A protein surface that mixes acidic side chains, small hydrophobic groups and exposed backbone poses a chemical problem: a binder has to displace water from the greasy parts while compensating every polar group it buries. Our surface belonged to the pilus assembly protein HicB from Prevotella bivia, and our binder was a nanobody. Every structure and every effect on binding was a computer prediction, with nothing measured.

The target sequence was: MKKIVAIIEKGQDGGYAIYAADETIPVVADGLSEEETRQAFSNNLHEQALYIKEKTGMLPKWYDKKMEVEYRYDMSAFFLSFPFINATELARALGLNPSLLRKYKNGLAKASEKQKNMIQEEFDKIVNRLTLVKF

The starting nanobody was: EVQLVESGGGLVQAGGFLRLSCELRGSRSSRFPVAWFRQAPGKEREFVAGMYKSSYYSEFVKGRFTISRDNAKSTVYLQMSSLKPEDTAIYFCARMSSYNFVSDLPGVGYWGRGTQVTVSS

Predicted complex (target, then binder):
């Protein structure tokens, strides 16, 4: 089964952009909502693959009609999408240096895959605790 | 509401130079391929130069034109030198949703209004 990892970015104007993490996949999309942009990216993948087949006679290796797209947020897009989350307070809750998380928020540094996995683990613990809250 | 605004066109003598600019309004522009196309009167619009991670040029302009971008300013440039009368055309900036190396590319998402370049002999 083929999976394509796609990165979601959000602009200051509230719009979205999605691009493939694999630089060899020449597809991007934008839109006014996340759902619209995800659909556009998926459609653009299909259209680009058919174009490549038309020009070269072969579908590209990254394409499979049953391929799935795994969407991941850029760290800055996360904070733009959830503006009520304070980066400094979130860093403290995650056990991270607040200055580092603010750099990720502002696009001044990029987290490694190992750092992203560690952040995801701690983030999931917070999300689990939140689901147990009753009012 | 993506808008592309070209500037820098004009009249110049053969052998001269011009720098075209294209402001990409609507944010997120740094992730999209960009290109310049041109259209002479009575002719089809043709690819001039494109850029994503690398720069690509038509054979007609290779060595004379340079595409570049400044993501902080959301601006794409076309530096033209050694201009010839056959370079006379309306030059269009384009933001792409995909790229390839052929002039009949699908995936142009947005066009600018164009800027006139006229090269006199």
């Amino acid at each position: 089964m083929k999976k394509i990892v796609a990165i979601i970015e959000k602009g200051q104007d509230g719009g979205y952009a999605i691009y493939a993490a694999d630089e060899t996949i020449p597809v991007v999309a934008d839109g006014l909502s996340e759902e619209e942009t995800r659909q556009a990216f998926s459609n653009n993948l299909h259209e680009q693959a058919l174009y490549i087949k038309e020009k070269t006679g072969m579908l590209p290796k990254w394409y499979d009609k049953k391929m799935e797209v795994e969407y991941r947020y850029d760290m800055s897009a996360f904070f733009l999408s959830f503006p009520f989350i304070n980066a400094t307070e979130l860093a403290r809750a995650l056990g991270l240096n607040p200055s580092l998380l603010r750099k990720y928020k502002n696009g001044l540094a990029k987290a490694s895959e190992k750092q992203k996995n560690m952040i995801q683990e701690e983030f999931d613990k917070i999300v689990n605790r939140l689901t147990l809250v009753k009012f | 509401e993506v808008q592309l605004v070209e500037s820098g066109g004009g009249l110049v003598q053969a052998g001269g130079f011009l720098r075209l600019s294209c402001e990409l309004r609507g944010s997120r522009s740094s992730r999209f391929p960009v290109a310049w196309f041109r259209q002479a009167p009575g002719k089809e619009r043709e690819f001039v130069a494109g850029m994503y991670k690398s720069s690509y040029y038509s054979e007609f302009v290779k060595g004379r034109f340079t595409i570049s971008r400044d993501n902080a300013k959301s601006t794409v440039y076309l530096q033209m030198s050694s201009l010839k009368p056959e370079d006379t055309a309306i030059y269009f900036c384009a933001r792409m949703s995909s790229y390839n190396f052929v002039s009949d590319l699908p995936g142009v998402g947005y066009w600018g209004r164009g800027t006139q370049v006229t090269v006199s002999s």

Residues were numbered sequentially along each chain, without an antibody numbering scheme. At the outset, the binder's CDR1 loop lay against the target's strands, with R28 reaching target D13 and D30, and R31 reaching target E9 and Y19. K53 in CDR2 paired with target E23, while CDR3 met target P26, D30 and the helix carrying Q48 and Y51. Each round was built on and compared with the best design so far, the reference.

We began with Y99->T in CDR3, where the tyrosine rested against P26 in a target loop. The mutant outperformed the starting design in silico and became the reference. Threonine kept the proline contact, although binder R31 lost its hydrogen bond to target Y19. The large ring was apparently unnecessary, and a beta-branched residue may have better suited an extended backbone here.

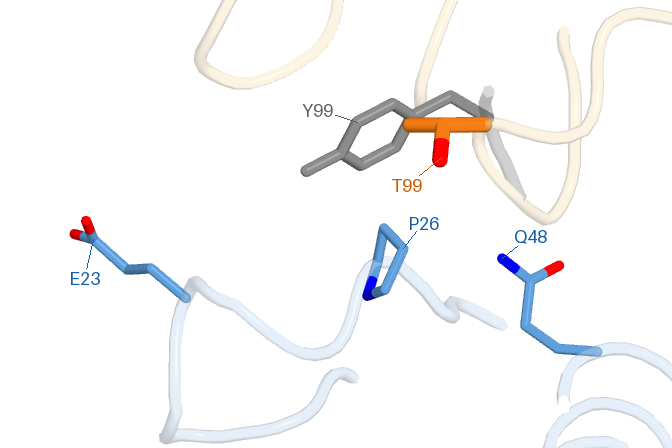
Y99->T near target E23, P26 and Q48, with the old side chain gray, the new one orange and target residues blue. Here and below, any dashes link polar atoms that lie close in one sampled model; the discussion ignores those that don't recur across predictions.

Next door, S98->N replaced a serine that hydrogen-bonded to target Q48. The result was a computed tie, so serine stayed. Asparagine only grazed target P26, N44, E47 and Q48, while binder R31 regained its bond to target Y19. Either the serine's bond mattered little or the changes offset each other.

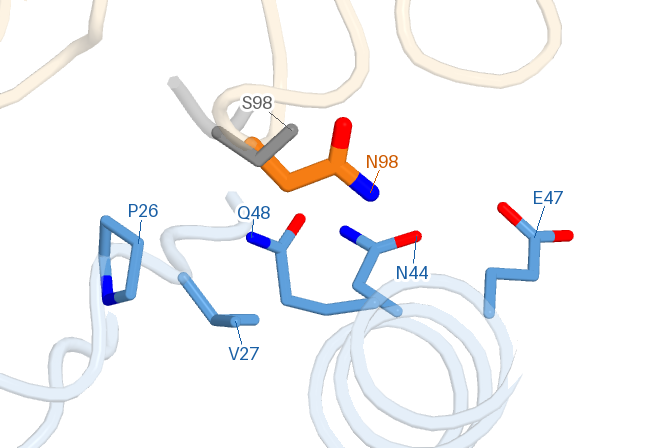
S98->N beside target P26, N44, E47 and Q48.

Round three tried F32->R in CDR1, where phenylalanine covered the target's strand residues V28, A29 and D30. This design underperformed in silico. It could not be placed reliably on the target, so its contacts were unknown. Plausibly, a charge was poorly suited to this partly hydrophobic patch, even with an aspartate nearby.

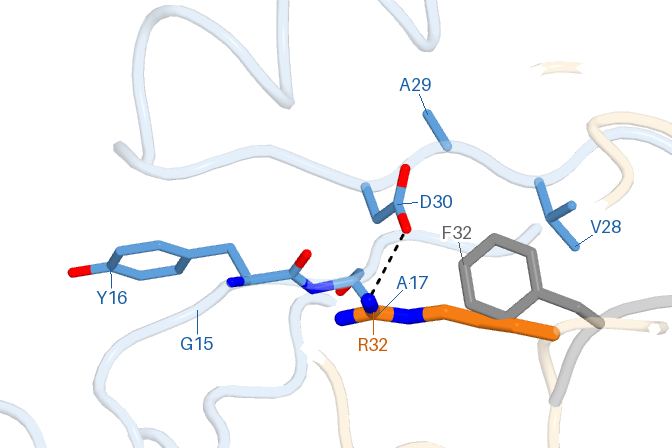
F32->R with target A17, V28, A29 and D30.

Round four combined P33->K in CDR1 with L105->V in CDR3. The proline touched target V28, and the leucine had no consistent partner. In silico, the pair underperformed by a wide margin, and again no dependable binding geometry emerged. Replacing a rigid proline with a flexible, charged residue beside a valine was a plausible cause, but neither mutation was tested alone.

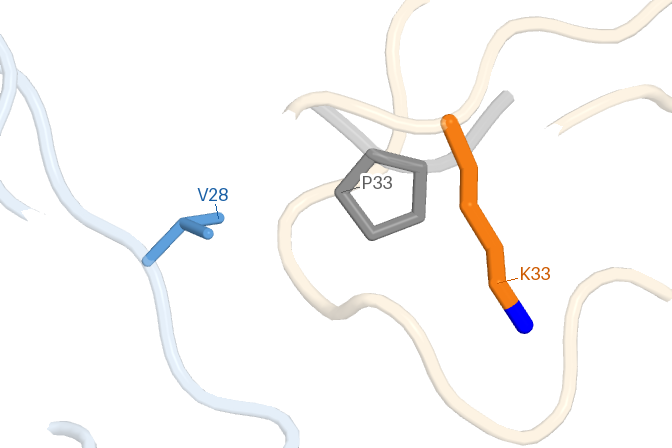
P33->K next to target V28.

Then came two serines, with S27->N in CDR1 and S98->Q in CDR3. They had hydrogen-bonded to target D13 and Q48, respectively. The prediction came out level with the reference, which was retained. Binder N27 had no lasting contact, Q98 leaned against target Q48, and binder R31 recovered its bond to target Y19. Neither serine's hydrogen bond seemed indispensable.

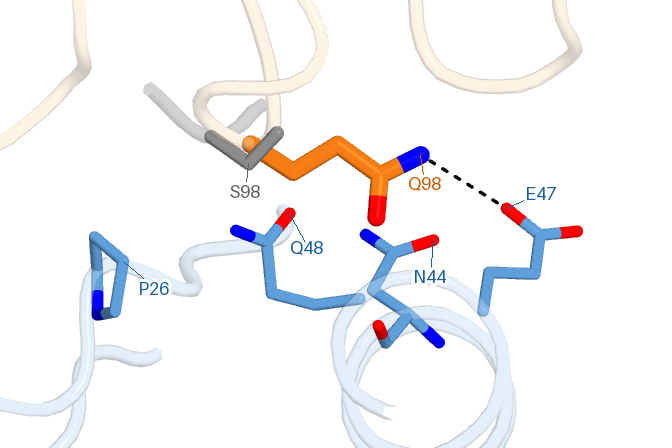
S98->Q among target P26, N44, E47 and Q48.

In round six, L105->Y put an aromatic ring in place of the CDR3 leucine that lacked a regular target partner. It matched the reference in silico and was set aside. The tyrosine did form a hydrogen bond to target E47, but such a bond may barely repay the loss of water around both groups.

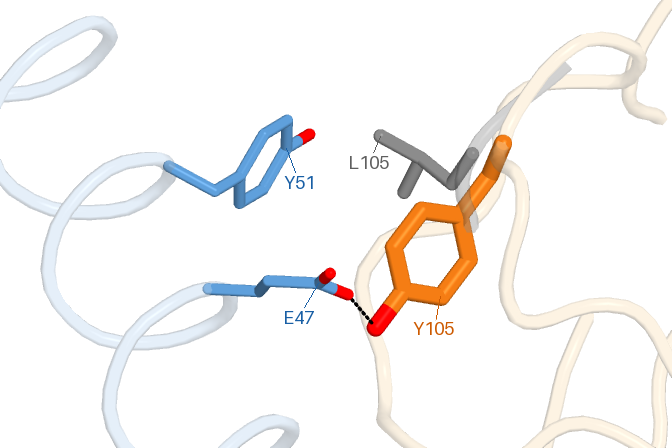
L105->Y near target E47 and Y51.

Round seven made N100->Y in CDR3, where asparagine lay against target Y51. The mutant underperformed in silico. The new ring met target P26 and I52, and the nanobody shifted. Contacts appeared elsewhere, including binder F101 with target Y51, but binder Y52 left target P26, and binder S97 lost its backbone hydrogen bond to target V28. Accommodating the bulky ring may have cost that backbone pairing.

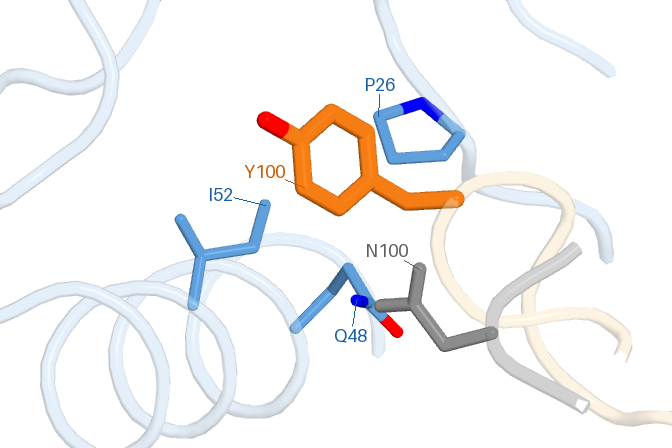
N100->Y with target P26, Q48 and I52, the old binder overlaid on the new pose.

S103->D then added a negative charge at a CDR3 position with no persistent target contact. Computed performance hardly moved, and the reference stood. Aspartate touched and hydrogen-bonded to target Y51, while binder S98 lost its bond to target Q48. It looked like an exchange of one polar interaction for another.

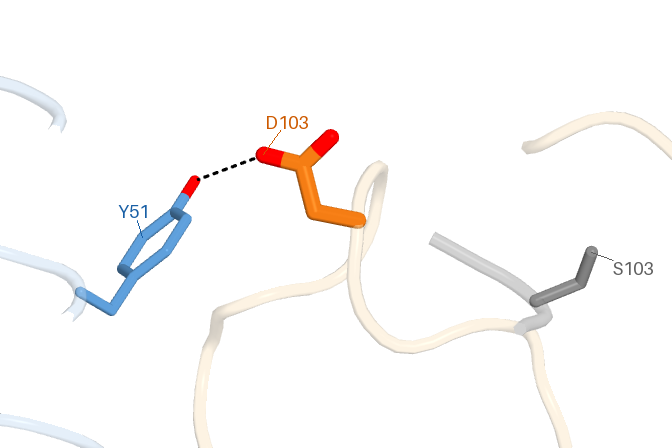
S103->D beside target Y51, the old binder overlaid on the new pose.

Round nine returned to the CDR1 phenylalanine over target V28, A29 and D30, this time with F32->I. Isoleucine outperformed it in silico and was carried forward. It nestled against target A17, V28 and D30, and the pose shifted. Binder R31 gained a salt bridge to target E23, binder R95 settled against target D30, and binder N100 moved from target Y51 to P26. Meanwhile, binder Y52 and K53 lost close packing with target P26 and E23, respectively. A more compact hydrophobe probably let the surfaces seat better.

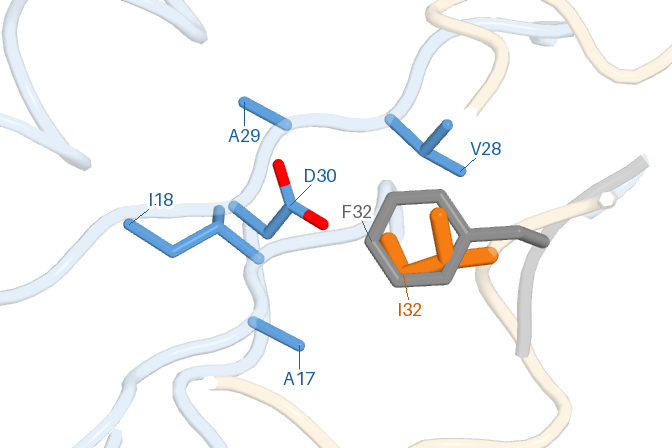
F32->I with target A17, I18, V28, A29 and D30.

In this new reference, binder S27 lay against target D30, and round ten tried S27->F. The two designs performed alike in silico, so serine remained. The ring merely brushed target G14 and Y16, presumably burying too little surface to help.

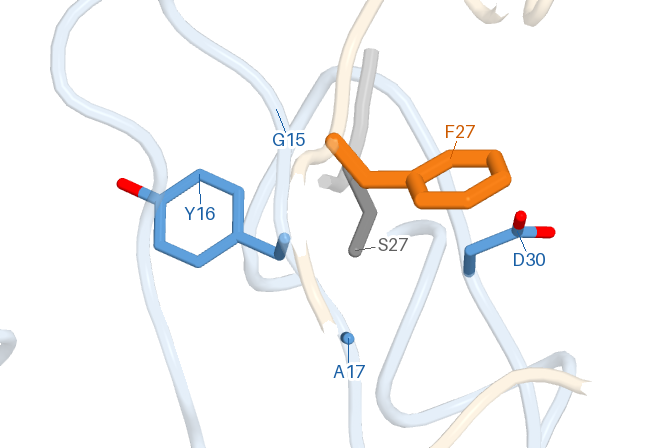
S27->F near target G15, Y16, A17 and D30.

Round eleven paired I32->Q with F101->Q. The isoleucine contacted target A17, V28 and D30, while the CDR3 phenylalanine lay along the target helix at Y51, I52 and K55. This design underperformed severely in silico. Binder Q32 scarcely reached target A17 and D30, and binder Q101 kept only target Y51. Binder D104 and P106 also lost their packing against that tyrosine, though binder N100 gained a hydrogen bond to target Q48. Polar amides were probably poor substitutes on these hydrophobic patches, but their separate costs were unknown.

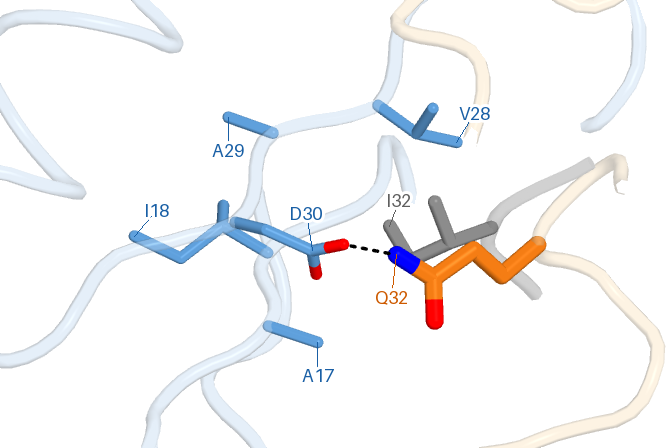
I32->Q beside target A17, V28 and D30.

The next round joined S27->Q, at the serine touching target D30, with K53->Y, at the CDR2 lysine salt-bridged to target E23. Together they underperformed the reference in silico. Glutamine spread across target G15, Y16, A17 and D30 and hydrogen-bonded to the Y16 backbone, but the new tyrosine found no stable partner. Binder R31 switched from target E23 to E9, and binder F101 lost target Y51. Abandoning target E23 may have outweighed the glutamine's gains, although the mutations were not separated.

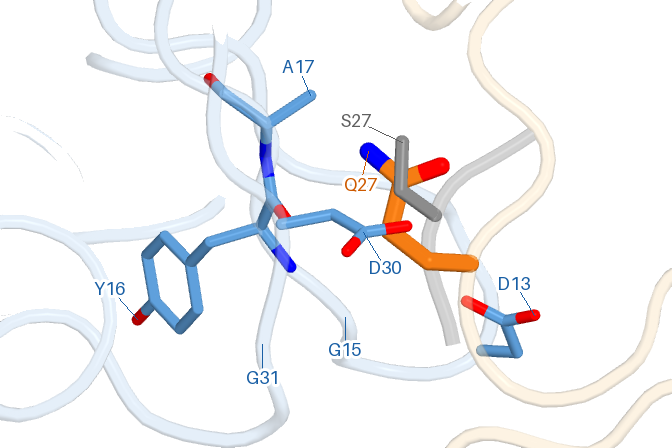
S27->Q among target G15, Y16, A17 and D30.

Round thirteen tested R28->N in CDR1, where arginine by now only skimmed target D13. The predicted outcome was essentially unchanged, and arginine was kept. Asparagine made no sustained contact, and binder R95 lost its packing against target D30. The starting salt bridges of binder R28 had already gone, which may explain the tolerance.

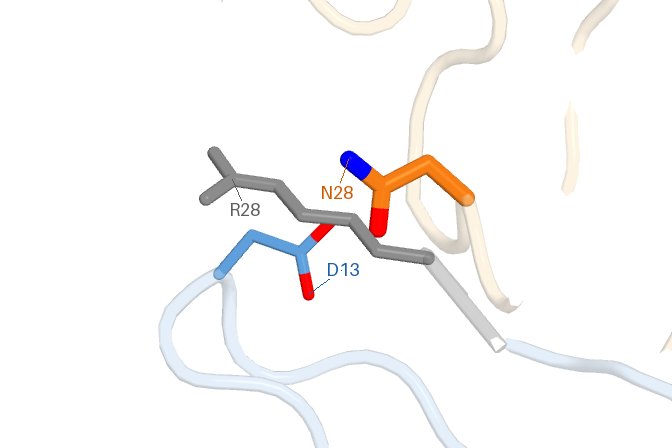
R28->N near target D13.

Round fourteen brought S97->V and N100->L to CDR3. The serine's backbone hydrogen-bonded to that of target V28, and the asparagine touched target P26. In silico the double mutant outperformed the reference, and it took over that role. Valine preserved the backbone bond and added contacts with target N44 and Q48, while leucine stayed against the proline. Valine's preference for extended backbones and leucine's nonpolar surface could both have helped, so the credit belonged to the pair.

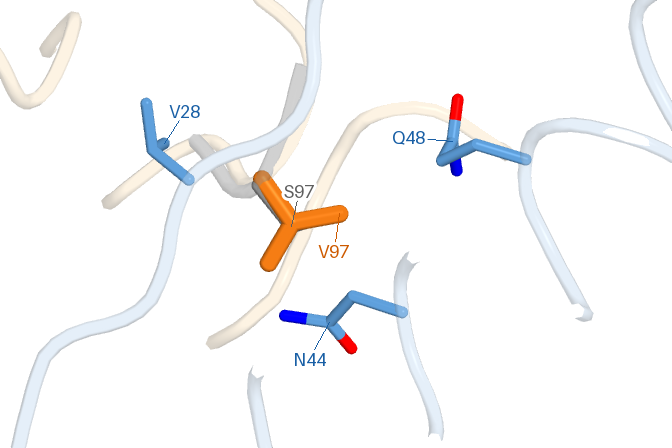
S97->V with target V28, N44 and Q48.

F101->V then shortened the CDR3 side chain that spanned target Y51, I52 and K55. The smaller residue underperformed in silico. Valine maintained no contact with the target, suggesting that hydrophobic character alone was insufficient and that this position needed the ring's reach.

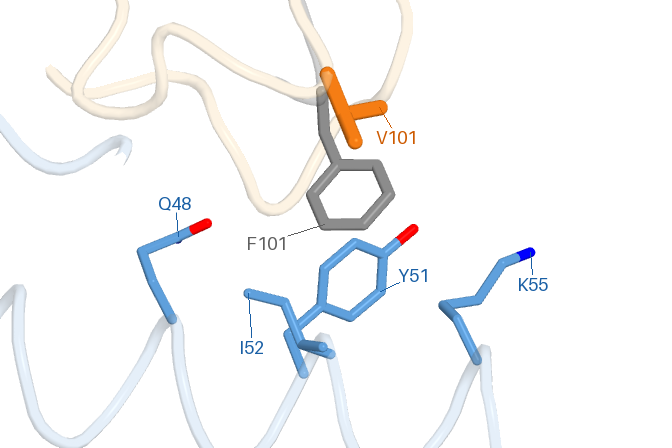
F101->V beside target Q48, Y51, I52 and K55.

In round sixteen, R95->L replaced the CDR3 arginine that formed a salt bridge with target D30. It was on a par with the reference in silico and was not adopted. Leucine still lay against the aspartate. Perhaps the salt bridge earned little after the cost of desolvation, so simple contact served about as well.

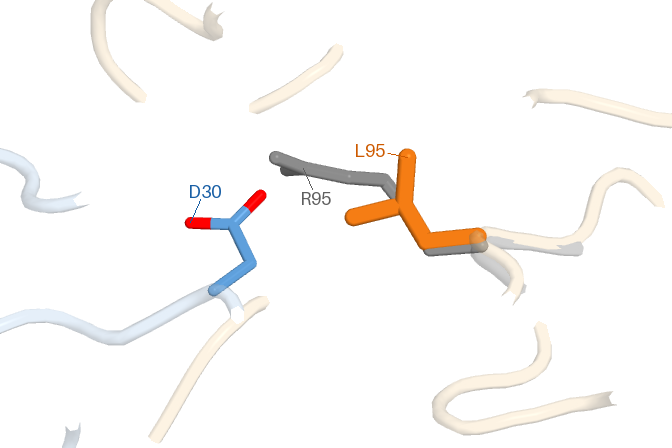
R95->L next to target D30.

Round seventeen combined I32->F with V97->A. The isoleucine touched target A17, V28 and D30, while the valine paired with the backbone of target V28 and contacted N44 and Q48. The combination greatly underperformed in silico. Phenylalanine covered target A17, V28, A29 and D30, and binder R28 and R31 regained some early contacts, but alanine hardly reached target V28. Binder T99 lost its backbone bond to target P26, and framework V2 left target D30 and G31. Restoring the less favored ring while trimming the valine may have loosened the backbone pairing along CDR3.

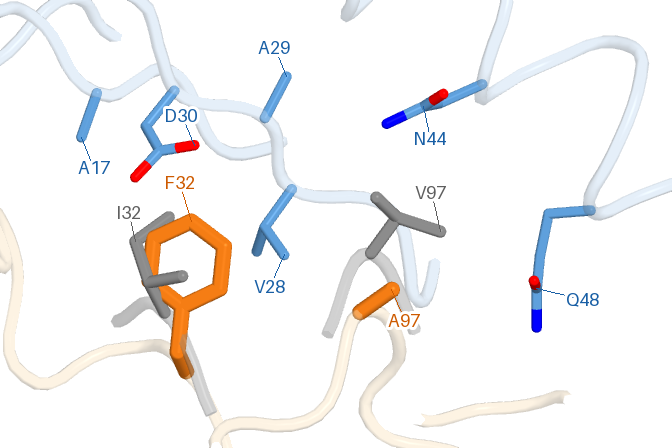
I32->F and V97->A with target A17, V28, A29, D30, N44 and Q48.

Round eighteen tried P106->M in CDR3, where proline touched target Y51 and hydrogen-bonded through its backbone to target Q48. The computed result was a draw, leaving the reference in place. Methionine kept both interactions, and binder L100 gained contact with target I52. The proline ring itself seemed dispensable.

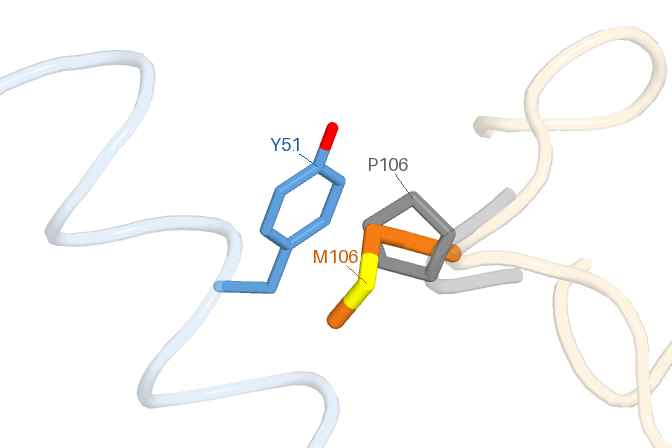
P106->M beside target Y51.

The best design overall was therefore the one from round fourteen, carrying F32->I, S97->V, Y99->T and N100->L. It far outperformed the starting nanobody in silico, although its interface was predicted with only moderate confidence.

Its sequence was: EVQLVESGGGLVQAGGFLRLSCELRGSRSSRIPVAWFRQAPGKEREFVAGMYKSSYYSEFVKGRFTISRDNAKSTVYLQMSSLKPEDTAIYFCARMVSTLFVSDLPGVGYWGRGTQVTVSS

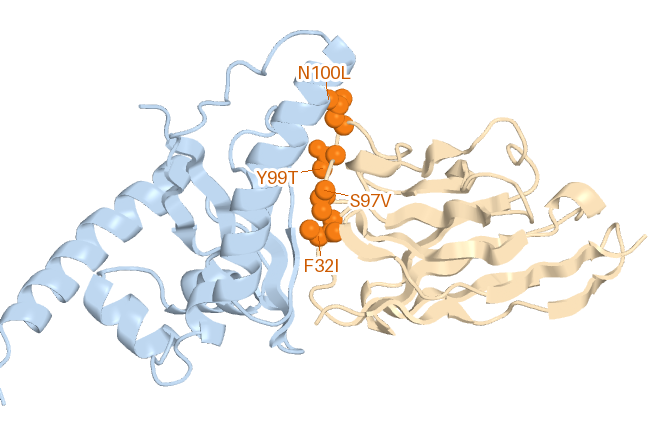
The final complex, with the target pale blue, the binder pale orange and the side chains that differ from the start as orange spheres.

So what did this target want from a binder? The predictions favored a compact hydrophobe at binder position 32, over target A17 and V28, and a large aromatic at binder position 101, against target Y51, I52 and K55. They favored beta-branched residues at binder positions 97 and 99, whose backbones paired with target V28 and P26, and a leucine at 100 against that proline, though the gain from V97 and L100 was seen only jointly. Around this core, the favored design kept the positive charges of binder R31 and K53 near target E23, a feature supported less directly.

The predictions argued against arginine or a bulky ring at binder position 32, tyrosine at 100 and a short side chain at 101. They also disfavored glutamines at 32 and 101 together, and the paired mutations that removed binder P33 or K53. Binder positions 27, 28, 95, 98, 103, 105 and 106 each tolerated some change without benefit, and new peripheral hydrogen bonds bought little. Above all, the predictions favored nonpolar side chains sized to fit their patches while leaving the backbone pairing intact.